# Antibody mutations against a thioredoxin-like fold protein

The target is a thioredoxin-like fold domain-containing protein from Eubacteriales. The site of interest combines helices and loops, with hydrophobic, polar and positively charged side chains.

Target sequence: MALFGFGKKKKEEQTVSCSCQCGCSAPGVAPKSGAAIQVMGTGCASCHTLLENTREAVRSLGLNVDVEYVQDMATIAGYGVMSLPALVVHGKVVSTGKVLKPAQIEALLKDGKE

Starting antibody Fv: VH: EVQLVESGGGLVQPGRSLRLSCTASGFTFSEHGMSWVRQAPGKGLEWVAEIDIKVFLGHTEYAESVKGRFTISRDDSKSIVYLQMNSLRTEDTALYYCTREQDLYAEPTGQSVDAMDVWGKGTTVTVSS VL: DIQMTQSPSSVSASVGDRVTITCRASQSIGIFLNWYQQKPGKAPKLLIYAASSLQSGVPSRFSGSGSGTDFTLTISSLQPEDFASYFCQQNLGTTITFGGGTKVEME

Predicted structure:
């Protein structure tokens, strides 16, 4: 079974979400909600290292935000992420497939000015 | 062709200073992190310092053995990386290599790893009384 | 700092031999390990990156394996030009560290 996901036919359509300014499209797309800073990964050592480095960078900058660890592959794919681990800042994918060091993450967070 | 050419080595007394230069050519220098790696006579490789690109604010890191004494810097307009070495000690005697860091992608995972894919021939620093 | 312990420190081998060099990290580094070759009097050259990926131009007799803490460089059939020193290097931590090196010498 090469393509999972649709071996089981779903007549689902995307559900409507009300956070979109264009109103509720027929395919309702749930808003991409989440913390201001997210690390995406499958639980591998590299993924946990990026998570720890991201939390360290947040602490070093004195930011009062939690770093969310996202493991759900449907959510990850919804961000267009094709390589793990990934770092997402305010819904924008800023790094994929790389374990950034704390100082590199600090630089990205400062440049972004959340 | 991609090249790194080190210069500025020499014989100096302990406590003195030297500045090494590394001139890069054949690639877009501003897109690469740079490092200095040294090798004492008959010994292995020891990383000394690195400097990141402007996107990462030119962040620097140092080996504990040189922290507070050495300063790495870069001039992207001239494609040069420098190593200012102060308070030199006899144990700093080595051949000093300049290296280019390159993001390389591991298939099939798609993860990237930094590696030192280009090395200069090195410049010799001898610290002796 | 992440310590890299490389063994053996030297190996005597003949052309055609299979040579295995190991490298151990003091903590998990995932696949963030590179291998370098240094011939006498020359600068090091990147052989393998990301534990198992061959750098462009490196012969297929070189292979790398491992993840986490234990890594291996293998030369499947040693050639005359392979007598050199080999170094592993981690690039996950704040600092970069090399293994102590392995000298492959002609028997």
């Amino acid at each position: 079974m090469a393509l999972f996901g649709f071996g089981k036919k779903k007549k689902e359509e995307q559900t409507v979400s009300c956070s979109c300014q264009c109103g509720c499209s027929a395919p309702g797309v749930a808003p991409k909600s989440g913390a201001a800073i997210q690390v995406m990964g499958t639980g591998c050592a590299s993924c946990h290292t990026l998570l720890e480095n991201t939390r360290e960078a947040v602490r070093s900058l004195g930011l009062n935000v939690d770093v969310e660890y996202v493991q759900d592959m449907a959510t990850i794919a919804g961000y267009g992420v094709m390589s793990l681990p990934a770092l997402v800042v305010h819904g924008k994918v800023v790094s994929t497939g790389k374990v950034l060091k704390p100082a590199q993450i600090e630089a990205l967070l400062k440049d972004g000015k959340e | 062709e991609v090249q790194l050419v080190e210069s500025g080595g020499g014989l100096v007394q302990p406590g003195r200073s030297l500045r090494l230069s590394c001139t890069a050519s054949g690639f877009t220098f501003s897109e690469h992190g740079m490092s200095w790696v040294r090798q004492a006579p008959g010994k292995g490789l020891e990383w000394v310092a690195e400097i990141d690109i402007k996107v990462f604010l030119g962040h620097t890191e140092y080996a504990e053995s040189v922290k507070g004494r050495f300063t790495i810097s870069r001039d992207d307009s001239k494609s040069i990386v420098y190593l200012q070495m102060n308070s030199l000690r006899t144990e700093d005697t080595a051949l000093y290599y300049c290296t280019r860091e390159q993001d390389l992608y591991a298939e099939p995972t798609g993860q990237s790893v930094d590696a030192m894919d280009v090395w200069g021939k090195g410049t010799t620093v001898t610290v002796s009384s | 700092d992440i310590q890299m312990t490389q063994s053996p420190s030297s190996v005597s081998a003949s052309v055609g031999d299979r040579v295995t060099i190991t490298c151990r990290a003091s903590q998990s580094i995932g696949i963030f390990l590179n291998w370098y070759q240094q011939k006498p009097g020359k600068a090091p050259k990147l052989l393998i990156y990301a534990a198992s990926s061959l750098q462009s131009g490196v012969p297929s007799r070189f292979s790398g394996s491992g993840s986490g803490t234990d890594f291996t460089l293998t030369i499947s059939s040693l050639q005359p030009e392979d007598f050199a020193s080999y170094f592993c290097q981690q690039n996950l931590g704040t600092t970069i560290t090399f293994g102590g090196g392995t000298k492959v010498e002609m028997e």

Every structure described here, and every gain, loss or tie in binding, is computed rather than measured. Antibody residues are marked VH or VL and numbered sequentially along each chain; unmarked residues belong to the target. Each round mutates the running best, initially the starting design, and only improvements carry forward.

Round 1. Problem: Is the VH F56V variant a weaker or stronger partner for the target? Solution: Weaker, by prediction. This CDR-H2 mutation trades an aromatic ring for a small branched side chain, perhaps giving up packing surface. Neither version has a reliable pose, so no particular contact can be blamed.

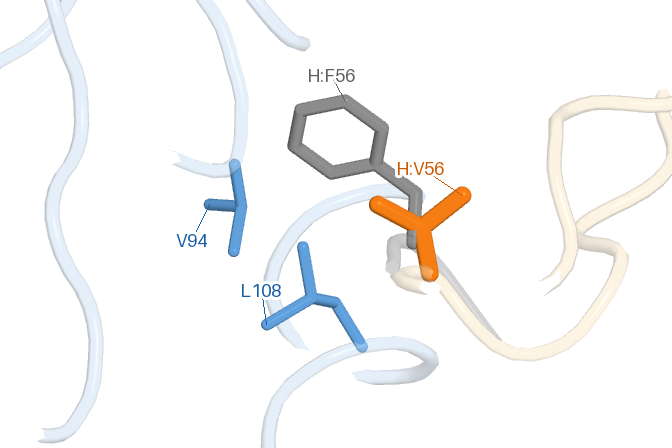
VH F56V is overlaid near target V94 and L108, with the old side chain gray, the new one orange and target residues blue. Each close-up shows one of several predicted models, with close polar atoms joined by dashes; only those that persist from model to model count as bonds in the text.

Round 2. Problem: Is VH Q111Y likely to make the antibody stickier toward the target? Solution: No, it is predicted to be less sticky. A flexible amide in CDR-H3 becomes a bulky phenol. The ring may be harder to accommodate, though both poses are too uncertain to tell.

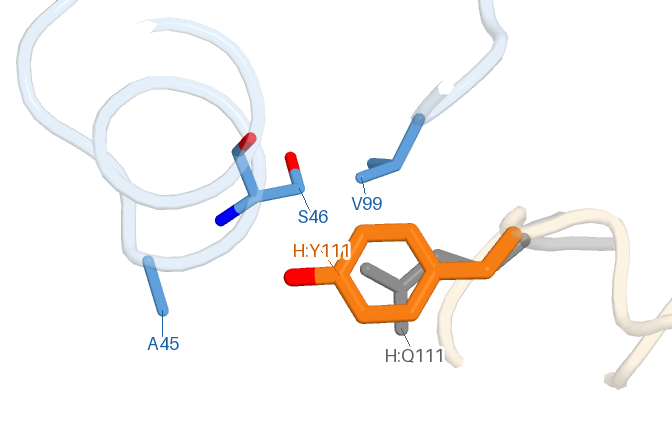
VH Q111Y is overlaid near target A45, S46 and V99.

Round 3. Problem: True or false: relative to the running best, VH D52S would favor binding. Solution: False; it is expected to disfavor binding. Serine removes a negative charge from CDR-H2 and has less reach for hydrogen bonding. Without a dependable pose, the cause stays open.

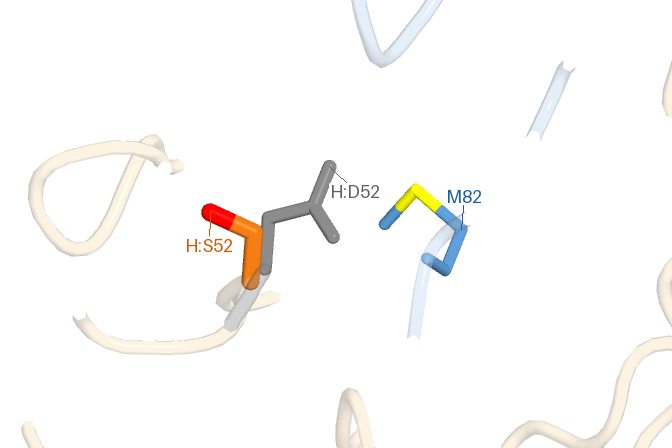
VH D52S is overlaid near target M82.

Round 4. Problem: Does VH H59L reduce affinity for the target? Solution: Yes, modelled affinity decreases. Leucine replaces a flat, polar CDR-H2 ring with a branched hydrocarbon. Shape or polarity could matter, but neither complex is defined well enough to say.

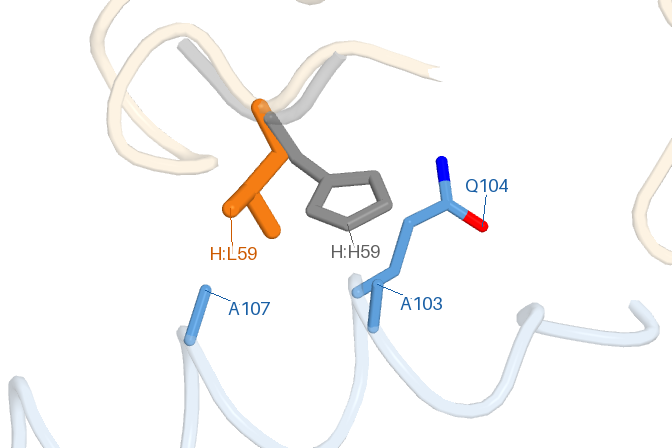
VH H59L is overlaid near target A103, Q104 and A107.

Round 5. Problem: If we make VH D103T, do we lose affinity? Solution: Yes, predicted affinity falls. Threonine keeps this CDR-H3 position polar but removes its charge, a plausible cost against a lysine-bearing site. The antibody's placement is uncertain before and after.

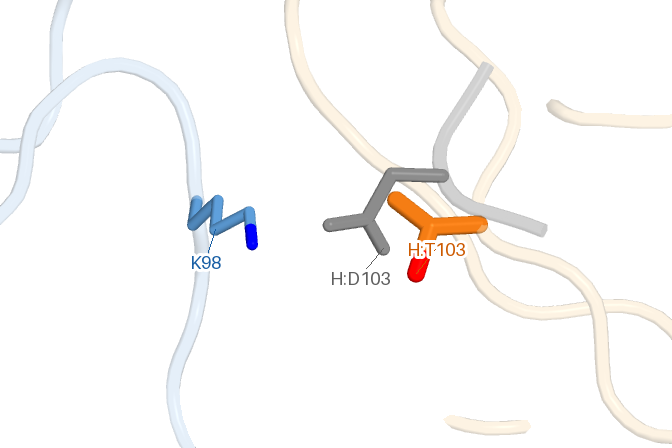
VH D103T is shown with target K98.

Round 6. Problem: Does binding survive VH D103M intact? Solution: No, it weakens in the model. Long, nonpolar methionine loses ground just as short, polar threonine does. Their shared loss suggests that the carboxylate matters, although no trustworthy pose supports that here.

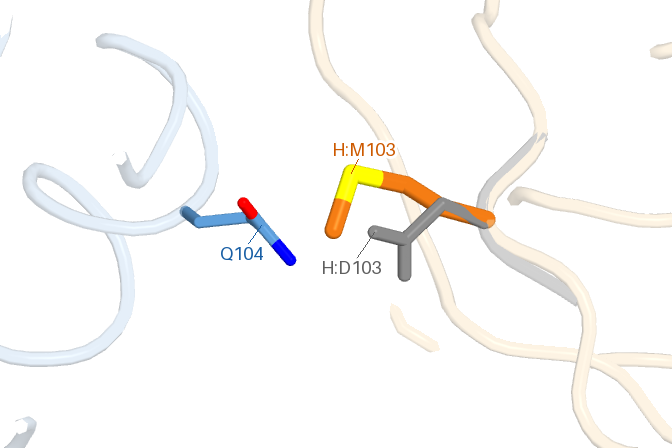
VH D103M is overlaid near target Q104.

Round 7. Problem: Is the VH L57Y variant a weaker or stronger partner? Solution: Weaker, the computation suggests. Tyrosine adds bulk and a hydroxyl to a hydrophobic CDR-H2 position. With both poses unsettled, contacts offer no explanation.

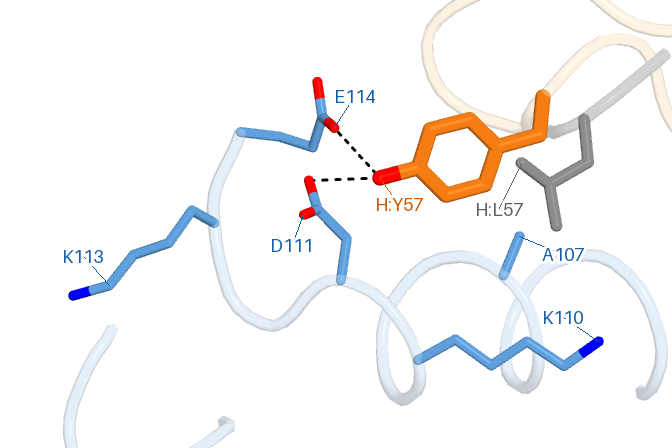
VH L57Y is shown with target A107, K110, D111, K113 and E114.

Round 8. Problem: Is VL T95P likely to make the antibody stickier? Solution: No, it is expected to be less sticky. Proline removes a hydroxyl and a backbone hydrogen-bond donor from CDR-L3 and may constrain the loop unfavorably. Neither version is placed firmly enough to check this.

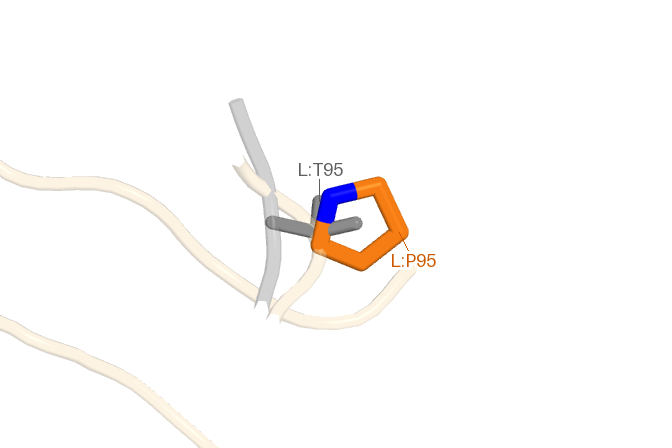
VL T95P is overlaid, with no target residue close enough to draw.

Round 9. Problem: True or false: relative to the running best, VH S112R would favor binding. Solution: False; it is predicted to disfavor binding. A small CDR-H3 residue becomes long and positive, which might cause crowding or repel target lysines, but the poses remain unreliable. The starting design is still the running best.

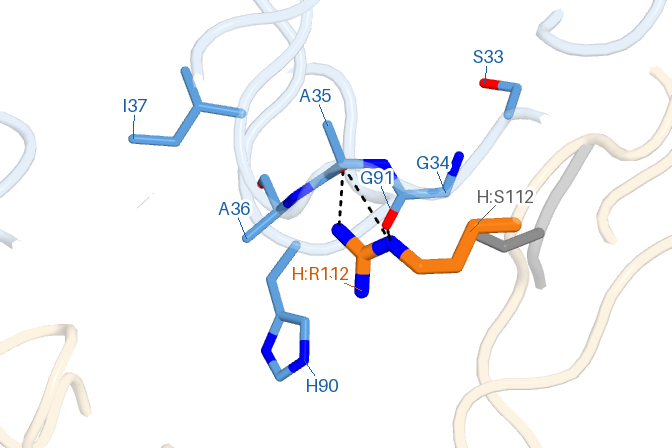
VH S112R is overlaid near target S33 through I37, H90 and G91.

Round 10. Problem: Does VH P108S reduce affinity for the target? Solution: No, predicted affinity increases greatly, and this variant becomes the running best. The antibody now has a credible pose, yet VH S108 makes no consistent contact with the target. The effect is probably indirect: removing proline's constraint may let CDR-H3 arrange its other residues against the site.

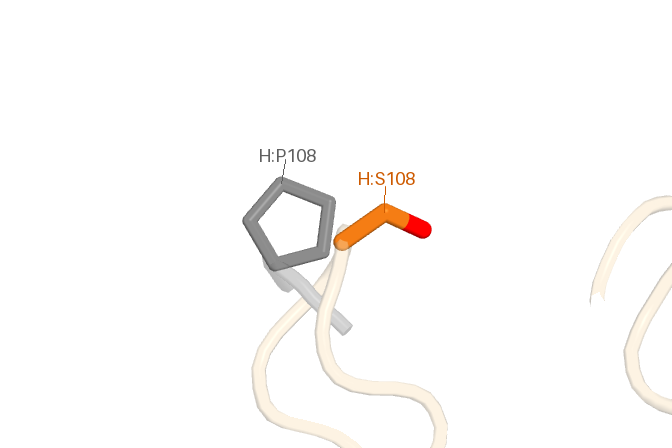
VH P108S is overlaid, with no target residue close enough to draw.

Round 11. Problem: If we make VH Q111E, do we lose affinity? Solution: No, computed affinity is roughly kept. Glutamine and glutamate have similar reach, and each hydrogen-bonds to target S46. The added charge appears tolerated but brings no clear benefit, so VH Q111 stays.

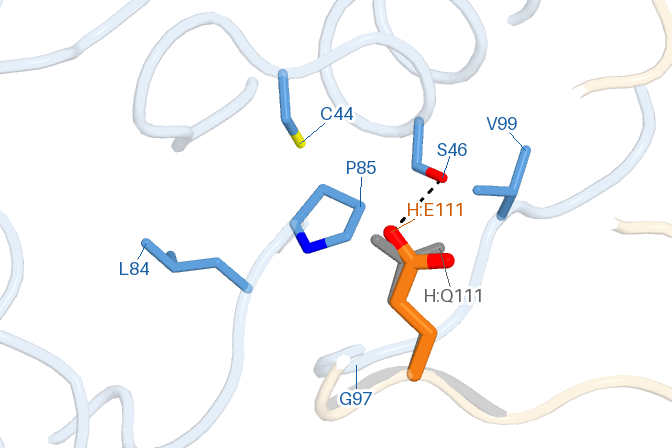
VH Q111E is shown with target C44, S46, L84, P85, G97 and V99.

Round 12. Problem: Does binding survive VH V55K intact? Solution: Yes, and it is predicted to improve. Valine at this CDR-H2 position only grazes A107 and L108 on a target helix, whereas lysine rests against L108. Lysine's long hydrocarbon stem may supply the reach that valine lacks. The mutation joins the running best.

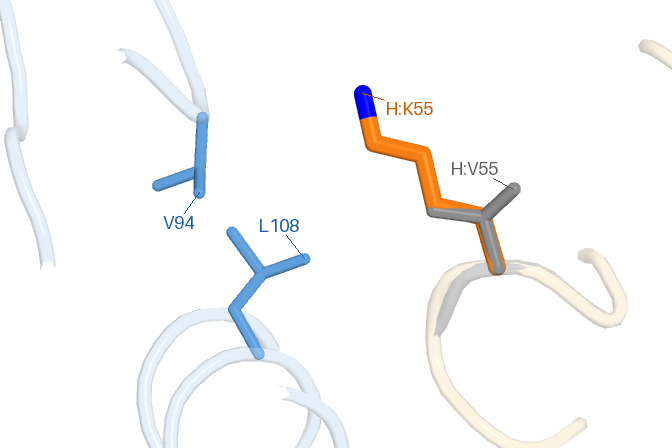
VH V55K is overlaid near target V94 and L108.

Round 13. Problem: Is the VL F32Y variant a weaker or stronger partner? Solution: Stronger, by prediction. The CDR-L1 ring still lies against target V99, and tyrosine adds a hydrogen bond to that residue's backbone. The hydroxyl probably helps by satisfying a polar group in the target loop without sacrificing packing. Elsewhere, VH Q111 gains packing with G97, and VL L92 with V99. The mutation carries forward.

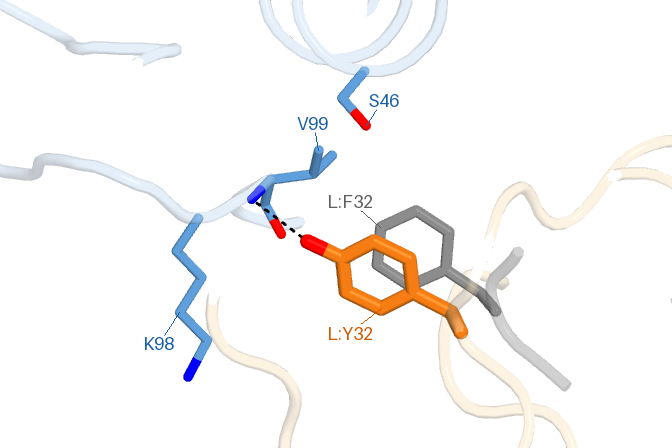
VL F32Y is shown with target S46, K98 and V99.

Round 14. Problem: Is VH H59D likely to make the antibody stickier? Solution: No, it is modelled as far less sticky. Both side chains sit against target A103, but other contacts rearrange. VH F56 leaves A107, VL Y32 loses its hydrogen bond to V99, and VH Q111 switches its bond from S46 to the L84 backbone. New packing of VL Y32 and VL L92 against S46 apparently cannot compensate. Since leucine also fares worse, histidine's combination of ring shape and polarity may help seat the antibody.

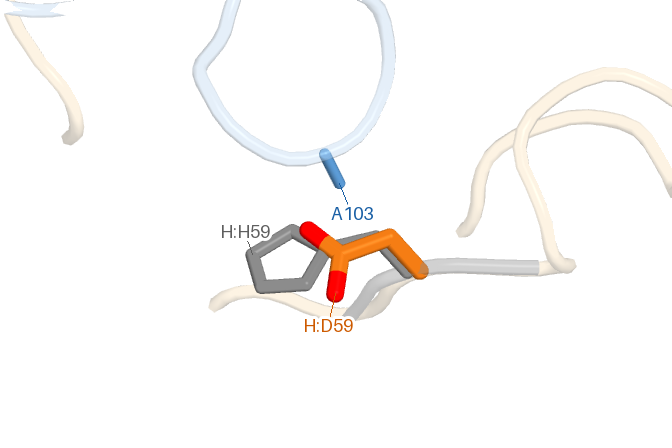
VH H59D is overlaid near target A103.

Round 15. Problem: True or false: relative to the running best, VH Q111D would favor binding. Solution: False; it is predicted to disfavor binding strongly. Aspartate keeps the hydrogen bond to target S46 but leans on S46 instead of G97, and the pose shifts. VH K55 gains a bond to the V94 backbone, while the bonds from VH S112 to G97 and VL Y32 to V99 disappear, as does VH F56's packing with A107. Because glutamate is tolerated, shorter reach is a likelier cause than charge.

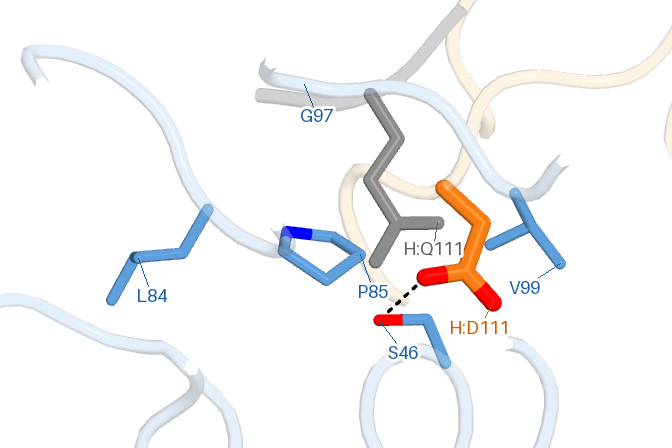
VH Q111D is shown with target S46, L84, P85, G97 and V99.

Round 16. Problem: Does VL N91V reduce affinity for the target? Solution: Yes, computed affinity decreases. This CDR-L3 asparagine hydrogen-bonds to target K101, whereas valine merely brushes it. Valine is similar in size but has no side-chain acceptor, which likely accounts for the loss.

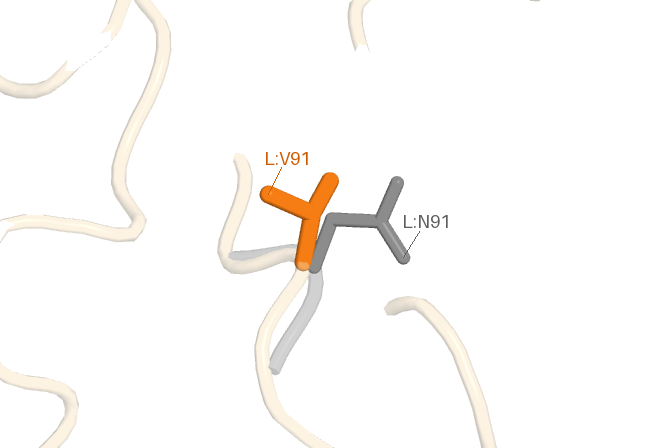
VL N91V is overlaid, with no target residue close enough to draw.

Round 17. Problem: If we make VL T94Y, do we lose affinity? Solution: Yes, predicted affinity falls sharply. Threonine has only glancing contact with target K101. Tyrosine settles against P102, but neighboring VL G93 loses its backbone hydrogen bond to K101. The large ring may displace CDR-L3, costing more than its packing earns.

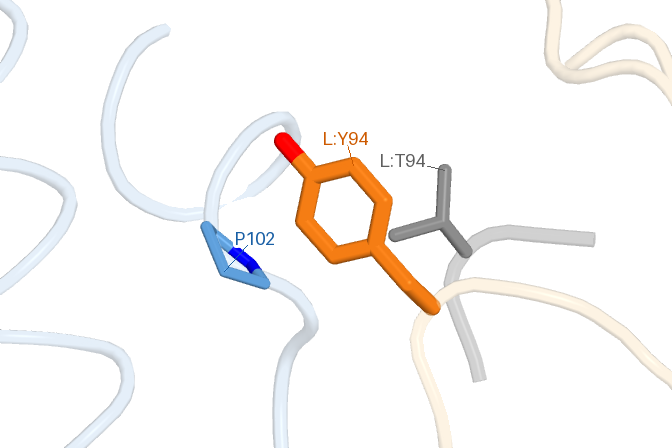
VL T94Y is shown with target P102.

The overall best design carries VH V55K/P108S and VL F32Y. It is predicted to bind far better than the starting design, and its modelled interface is moderately confident.

Final sequence: VH: EVQLVESGGGLVQPGRSLRLSCTASGFTFSEHGMSWVRQAPGKGLEWVAEIDIKKFLGHTEYAESVKGRFTISRDDSKSIVYLQMNSLRTEDTALYYCTREQDLYAESTGQSVDAMDVWGKGTTVTVSS VL: DIQMTQSPSSVSASVGDRVTITCRASQSIGIYLNWYQQKPGKAPKLLIYAASSLQSGVPSRFSGSGSGTDFTLTISSLQPEDFASYFCQQNLGTTITFGGGTKVEME

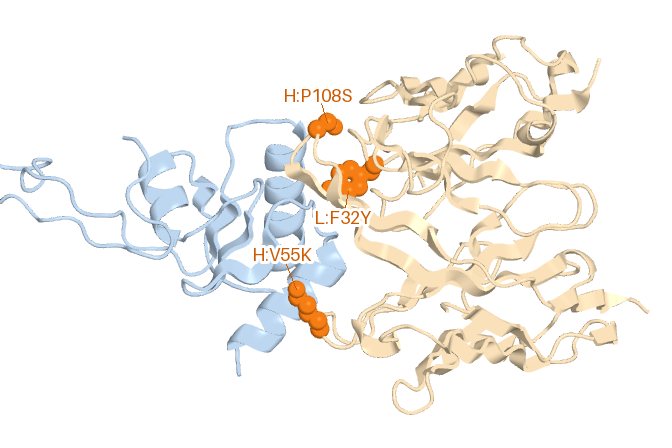
The final complex shows the target in pale blue, the antibody in pale orange, and the side chains of VH V55K/P108S and VL F32Y as orange spheres.

The predictions favor a binder that covers the target's last helix with CDR-H2. Aromatic VH F56 spans Q104, A107 and L108, aliphatic VH L57 meets A107, long VH K55 reaches L108, and VH H59 rests on A103. Acidic VH D52 adds a hydrogen bond to Q104.

Along the preceding target loop, they favor acids and well-placed hydrogen bonds. VH D103 and VH D114 form salt bridges with K98, while VL N91 and the VL G93 backbone engage K101. Small VH S112 pairs backbone to backbone with G97. VL Y32 offers V99 both a ring and a hydroxyl, and hydrophobic VL L92 covers T49 and V99. Target S46 is best served by a polar side chain of glutamine or glutamate length at VH 111.

The predictions also prefer serine to proline at VH 108, despite its lack of steady contact. They disfavor removing the acids at VH 52 and VH 103, shrinking VH F56, shortening VH Q111, making VL N91 nonpolar, or replacing VH H59 with leucine or aspartate. They likewise argue against proline at VL 95 and the bulkier residues tried at VH 57, VH 111, VH 112 and VL 94.